# Fitting a nanobody to the helical face of a DUF2007 protein

A patch of helical surface that mixes oily and polar side chains poses an awkward chemical problem. A binder has to cover the hydrocarbon without stranding nearby polar groups away from water. The target here, a DUF2007 domain-containing protein from Gammaproteobacteria, offered such a patch, and the binder was a 118-residue nanobody.

Target sequence: MKPVYHPQNTIEAHLIRGMLAQQGIECVIQGEYLQGGLGELPMAGTLAVLVSENTFDSAREIIASYEQSLLA

Starting nanobody: QVQLVEYGGGSVQAGGYLRLSCVASGSISSFYWLGWYRQAPGKERELVASIDDSGEPLYADSVKGRFTISRDNAKNTVYLQMNSLKPEDTAVYYCAALSLKDGPKFYWGQGTQVTVSS

Backbone model:
Amino acid sequence: MKPVYHPQNTIEAHLIRGMLAQQGIECVIQGEYLQGGLGELPMAGTLAVLVSENTFDSAREIIASYEQSLLA
Amino acid sequence: QVQLVEYGGGSVQAGGYLRLSCVASGSISSFYWLGWYRQAPGKERELVASIDDSGEPLYADSVKGRFTISRDNAKNTVYLQMNSLKPEDTAVYYCAALSLKDGPKFYWGQGTQVTVSS
Repeated sequence: MKPVYHPQNTIEAHLIRGMLAQQGIECVIQGEYLQGGLGELPMAGTLAVLVSENTFDSAREIIASYEQSLLA
Repeated sequence: QVQLVEYGGGSVQAGGYLRLSCVASGSISSFYWLGWYRQAPGKERELVASIDDSGEPLYADSVKGRFTISRDNAKNTVYLQMNSLKPEDTAVYYCAALSLKDGPKFYWGQGTQVTVSS
């Protein structure tokens, strides 16, 4: 499993998961389950979307398109 | 081609409320996802609320309990009800839509200014 994106918050993480899932790419959101011990969170910087090494390049292409749209 | 236009921005006092709307024009086939981002001066654009094609809303913790997103599919319109506004909510608010027909493609509105005075 390799990190492919570091979302700012959990709703961006779920958006990324949805984009990847539509293309048949499964992922794991790391850091989503820390809420119980830390409340809400300044844990935004610890969120990561992880994919298998076999799907990493495909996932990055999708995410790069999204990242480019944010800079517009 | 799709265009998104935001309405409802303005200036309010802290504790006040605003309702933003985002009207889609042009041909809309199916959007997987609709959302509102905001961008304060000197900060990155932040996703604050989203609603998917099943109607399930998600919110950033900073707005949860104060903002409500909804969509009216018959009018191709997305709403953001903003209650209990704080000066920290001051930003340009952008409507965004994701189409997956030809790969992921984001459509953005031009933004509407929201200013919350203390």

Every structure and binding change below came from a prediction model's assessment of the interface, not from measurement. Residues are numbered sequentially along each chain, not by an antibody scheme. A script chose the swaps, all in the binder, and each variant was compared with the working design, the best one up to that point.

At the start, the binder's CDR3 loop lay against the target's L15, M19, Q22, I62 and Y66. CDR1 reached the target's L15 and G18, CDR2 met I11, and the framework hydrogen-bonded to Q8, N9 and Y66.

## CDR3 and the flanking loops

Given P104G, the binder was predicted to hold the target about as well as before. The proline had rested against the target's I62, whereas glycine made no lasting contact. That packing apparently contributed little at this stage, and the starting sequence remained the working design.

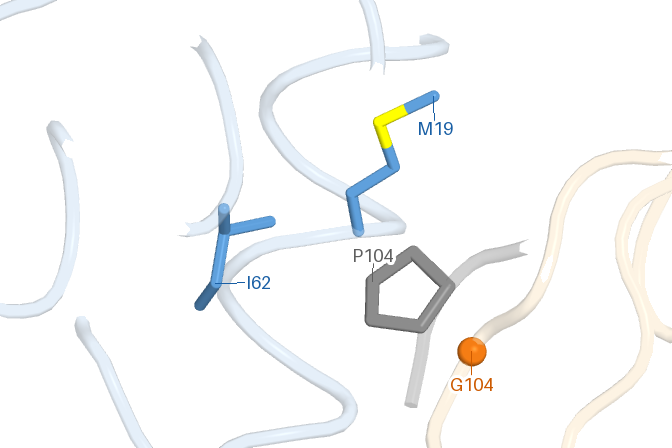
P104G near the target's M19 and I62, with the old side chain in gray, the new one in orange and target residues in blue. Dashes in these pictures mark polar contacts in a single prediction; the text follows the consensus of the predictions, so the two can differ.

Scoring S50D+P104A suggested poorer binding. The binder's S50 had grazed the target's I11 and its P104 had met I62, but the variant could not be placed with confidence. Since glycine had been tolerated at 104, a new charge beside oily I11 is the likelier culprit, though neither swap was tested alone. Both were dropped.

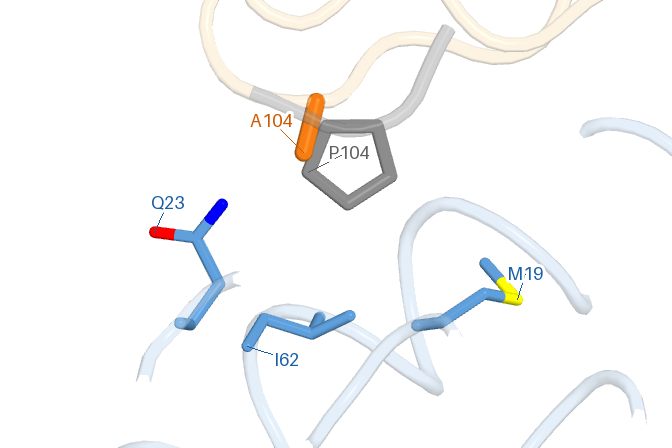
P104A with the target's M19, Q23 and I62.

Predicted affinity after Y32H+Y59L stood above that of the working design. Histidine gave up the tyrosine's contact with the target's G18, and position 59 only brushed I11 with either side chain. The gains appeared in CDR3, where L100 formed a backbone hydrogen bond to the target's Q22, and P104 and F106 both reached M19. The loop may have settled more snugly, but neither swap can take the credit alone. Both were carried forward.

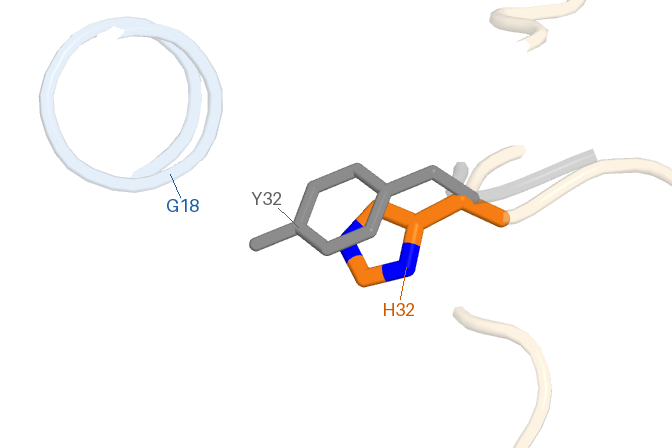
Y32H beside the target's G18.

Set against this new working design, L100K came out inferior in predicted binding. Lysine kept the backbone hydrogen bond to the target's Q22 but lost leucine's packing against it. New contacts with Q22 from the binder's H32 and S99 evidently did not compensate. A compact nonpolar side chain probably covers this glutamine better than a flexible, charged one, and leucine stayed.

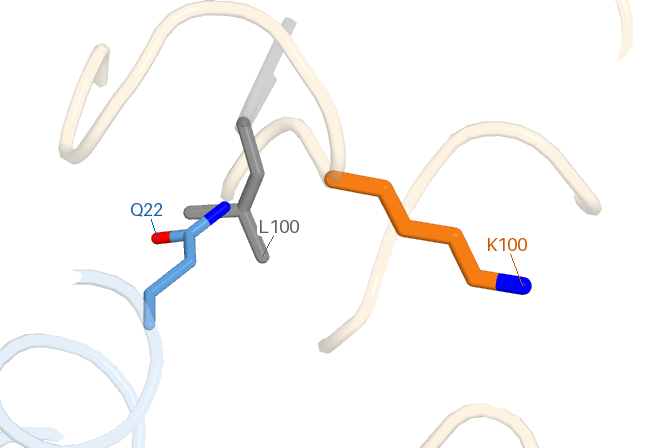
L100K next to the target's Q22.

## Around the target's L15, M19 and Y66

Modelled binding after F106Y was much weaker. The binder's phenylalanine had nestled among the target's L15, M19 and Y66, and with tyrosine no reliable pose emerged. The two differ only by a hydroxyl, which suggests that this nonpolar spot had no room or no hydrogen-bond partner for it. The swap was discarded.

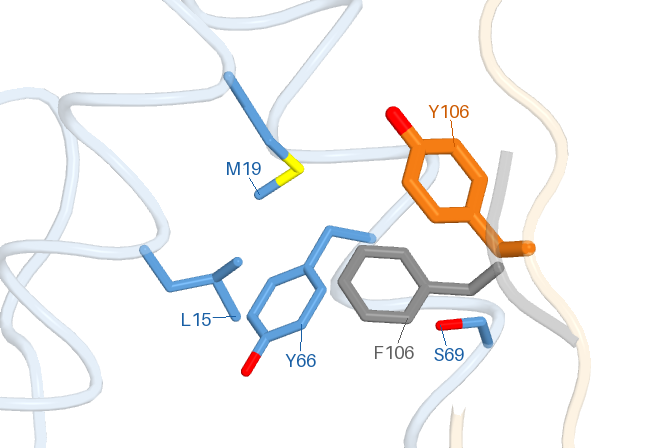
F106Y laid onto the earlier design's pose, with the target's L15, M19, Y66 and S69.

With W33L+L58G+L59Y+F106V, the binder was expected to bind less well. Leucine at 33 still met the target's L15, glycine at 58 lost most of the contact with I11, and position 59 stayed marginal. Valine at 106 touched the target's Y66 and S69 but no longer L15 or M19. Thinner nonpolar coverage is a plausible cause, although the blame cannot be divided. None of these swaps was kept.

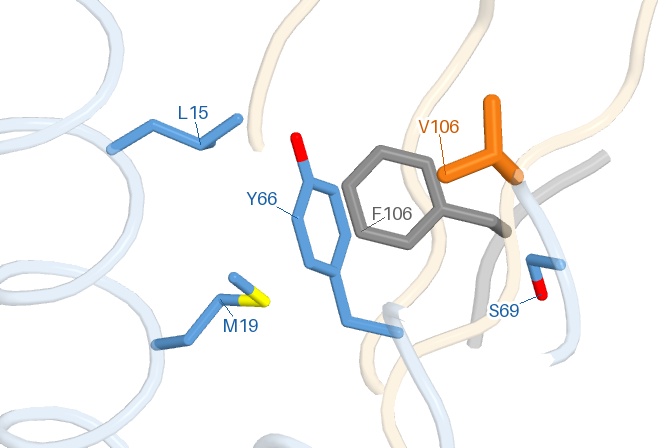
F106V with the target's L15, M19, Y66 and S69.

The assessment of L58I+L98A+L100I+P104V pointed to far poorer binding. The original residues had covered the target's I11, M19, Q22 and Q23, and the variant had no dependable pose. All the replacements were nonpolar, so oiliness alone was not enough. Shortening L98 or introducing branching close to the backbone may have spoiled the fit, and the set was rejected.

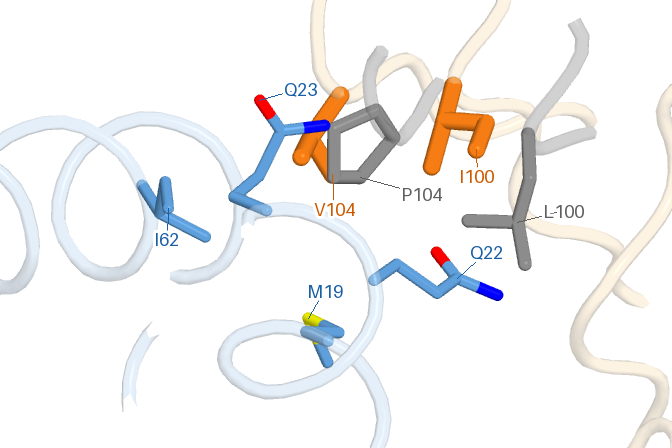
P104V and L100I with the target's M19, Q22, Q23 and I62.

Computed affinity after W33F+L58F+L59F+F106Y fell far below the working design's. The binder's old side chains had lain against the target's I11, L15, M19 and Y66, but the new aromatic set gave no trustworthy arrangement. F106Y had been about as damaging alone, so this variant said little about the other swaps. The working design was unchanged.

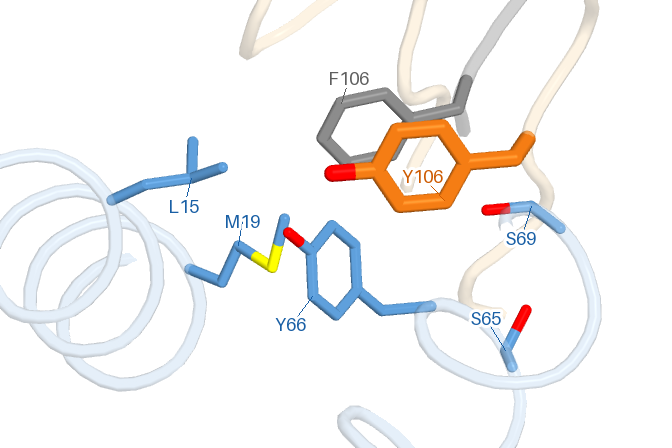
F106Y with the target's L15, M19, S65, Y66 and S69.

Compared with the working design, F106G was predicted to be greatly inferior. Removing the ring removed its packing against the target's L15, M19 and Y66. The binder adopted a different pose, in which the glycine only skimmed the target's N9 and I11. Phenylalanine therefore seemed to anchor the whole orientation, and it was retained.

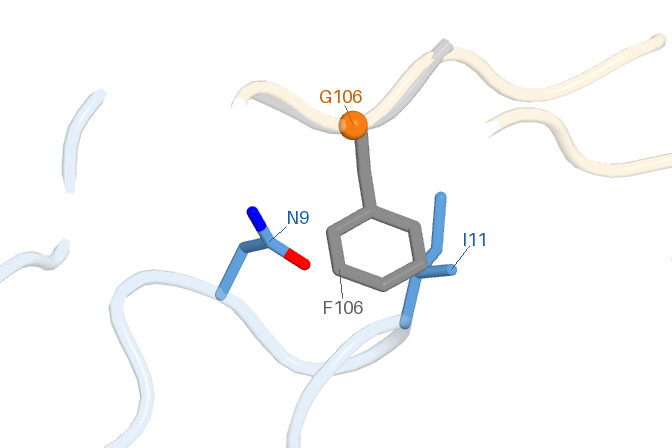
F106G near the target's N9 and I11, with the old binder laid onto the new pose.

## The tip of CDR3

Predicted binding after G103F was stronger. Glycine had hovered near the target's Q22 and Q23, while phenylalanine reached E61, I62 and S65 on another helix. The binder's D102 also gained a backbone hydrogen bond to the target's Q23, and its Y37 packed against Y66. The ring probably helped by covering unused surface, including I62 and the hydrocarbon stem of E61. This variant became the working design.

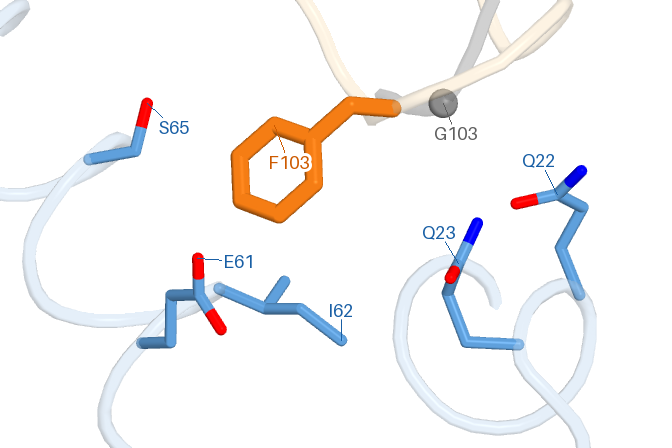
G103F with the target's Q22, Q23, E61, I62 and S65.

## Around the target's I11, H14 and L15

Given W33F, the binder was predicted to bind more weakly. Both rings packed against the target's L15, so the contacts alone did not explain the loss. Tryptophan's larger face may cover the leucine more fully or brace neighboring binder loops. It stayed in place.

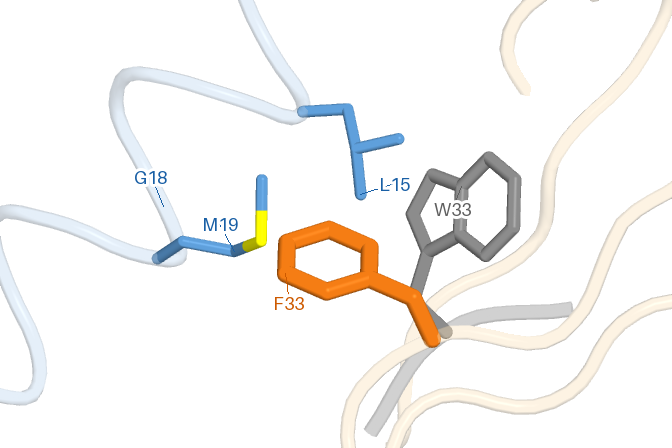
W33F with the target's L15, G18 and M19.

Scoring L58D suggested essentially unchanged binding. Aspartate still lay against the target's I11 and added a hydrogen bond to H14, while the binder's L47 picked up L15. The new bond may simply have offset the cost of drawing a carboxylate partly out of water. With no clear gain, the swap was not adopted.

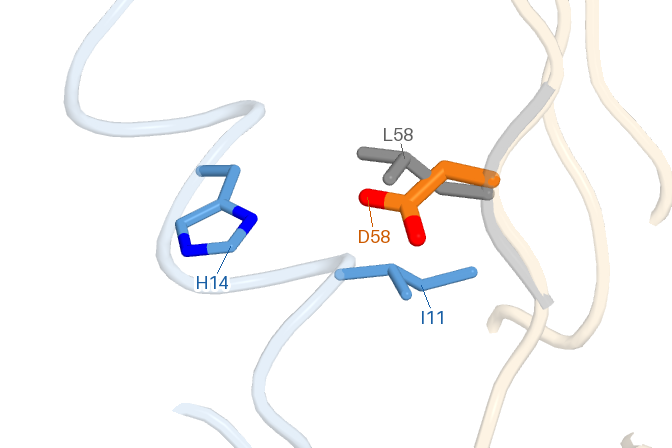
L58D beside the target's I11 and H14.

Modelled affinity after L58Y+L59D+D102T+F106W was far below that of the working design. Previously these positions had met the target's I11, Q23 and the L15, M19 and Y66 cluster; now no convincing pose was found. An oversized ring at 106 would fit the earlier sensitivity there, but the other swaps could have contributed. All were dropped.

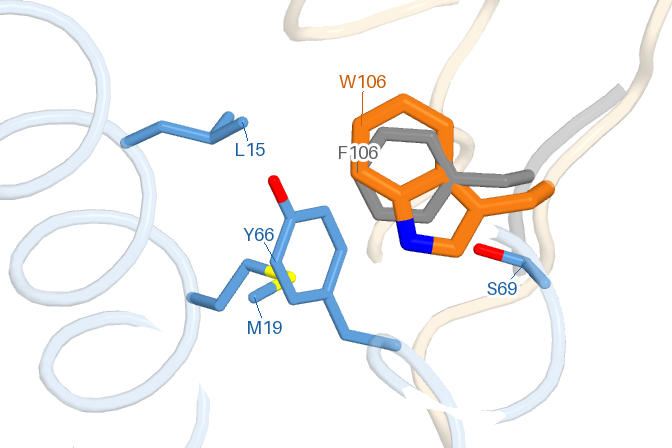
F106W with the target's L15, M19, Y66 and S69.

Against the working design, W33E+L59Y proved far inferior in the prediction. Glutamate still touched the target's L15, position 59 still only grazed I11, and the binder's L47 gained contact with L15. Such similar contacts hid a large change in chemistry, as a broad aromatic face had become a charge beside a leucine. That is the likelier cause, though L59Y was not separated from it. Neither swap was kept.

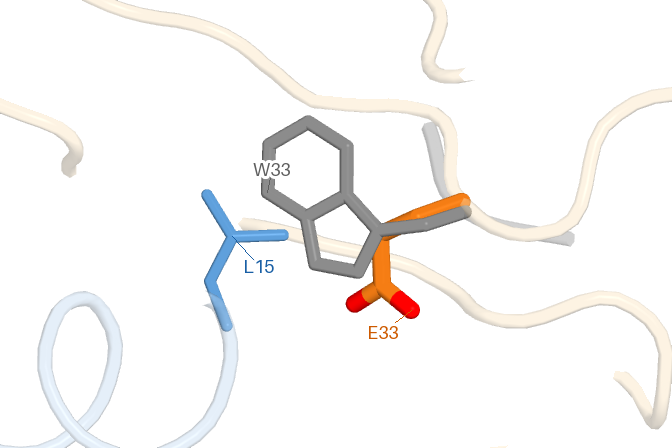
W33E against the target's L15.

## Around the target's G18 and Q22

Computed binding after H32Y+L58D+L100V+D102N was stronger. The restored tyrosine packed against the target's G18 and Q22 and hydrogen-bonded to the backbone of G18, where histidine had made no steady contact. Glycine leaves a helix backbone exposed, which may suit a flat ring with a hydroxyl.

The binder's D58 again bonded to the target's H14. Its V100 kept the packing on Q22 but lost leucine's M19 contact and backbone bond, and N102 preserved the backbone bond to Q23. Tyrosine is an appealing explanation, particularly as L58D alone had been neutral, but this variant did not isolate it. All of these swaps entered the working design.

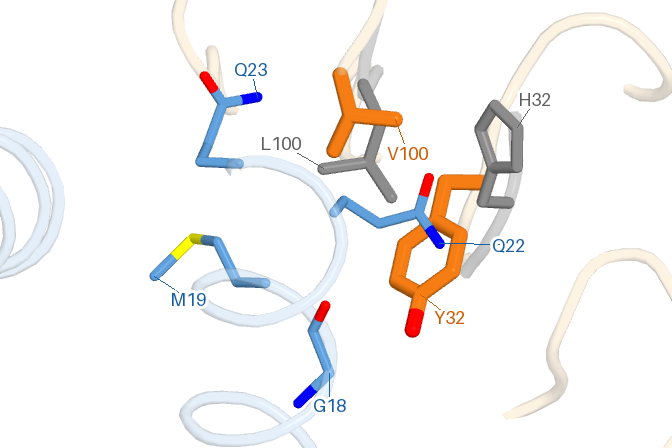
L100V and H32Y with the target's G18, M19, Q22 and Q23.

With Y32R, the binder was expected to bind worse. Arginine lost the packing and hydrogen bond at the target's G18 and scarcely reached Q22, and the bond from the binder's N102 to Q23 also disappeared. Tyrosine was kept. It seemed useful in this setting, although its earlier replacement by histidine in an improved variant suggests that its value depended on its neighbors.

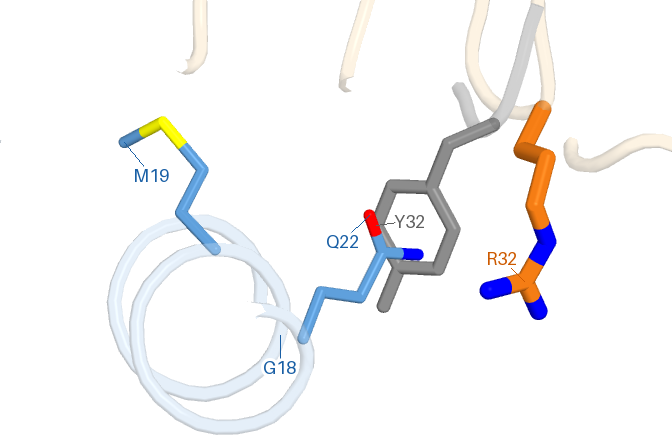
Y32R with the target's G18, M19 and Q22.

## What this surface asks of a binder

The best design overall was the one produced by H32Y+L58D+L100V+D102N. It differed from the start by L58D+Y59L+L100V+D102N+G103F, had a confidently modelled interface, and was predicted to bind far better.

Final nanobody: QVQLVEYGGGSVQAGGYLRLSCVASGSISSFYWLGWYRQAPGKERELVASIDDSGEPDLADSVKGRFTISRDNAKNTVYLQMNSLKPEDTAVYYCAALSVKNFPKFYWGQGTQVTVSS

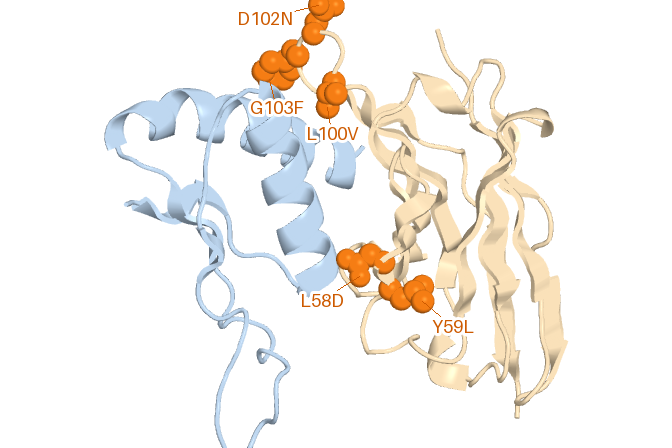
The final complex, with the target in pale blue, the binder in pale orange and side chains that differ from the start as orange spheres.

The predictions favored an aromatic core: phenylalanine at binder position 106 against the target's L15, M19 and Y66, tryptophan at 33 over L15, and phenylalanine at 103 extending to E61, I62 and S65. The binder's L98 and P104 added cover over M19, while its framework supplied hydrogen bonds to the target's Q8, N9, Y66 and S69.

Toward the rim, the favored design placed tyrosine at 32 over the target's G18 and a compact nonpolar residue at 100 against Q22. Position 58 accepted either leucine on the target's I11 or aspartate reaching H14, and either aspartate or asparagine at 102 supported a backbone bond to Q23.

The predictions argued against shrinking the ring at 33, against positive charges at 32 or 100 and, less directly, against acids at 33 or 50. Above all, they favored leaving F106 alone, since every variant that changed it, even by a single hydroxyl, was predicted to bind worse.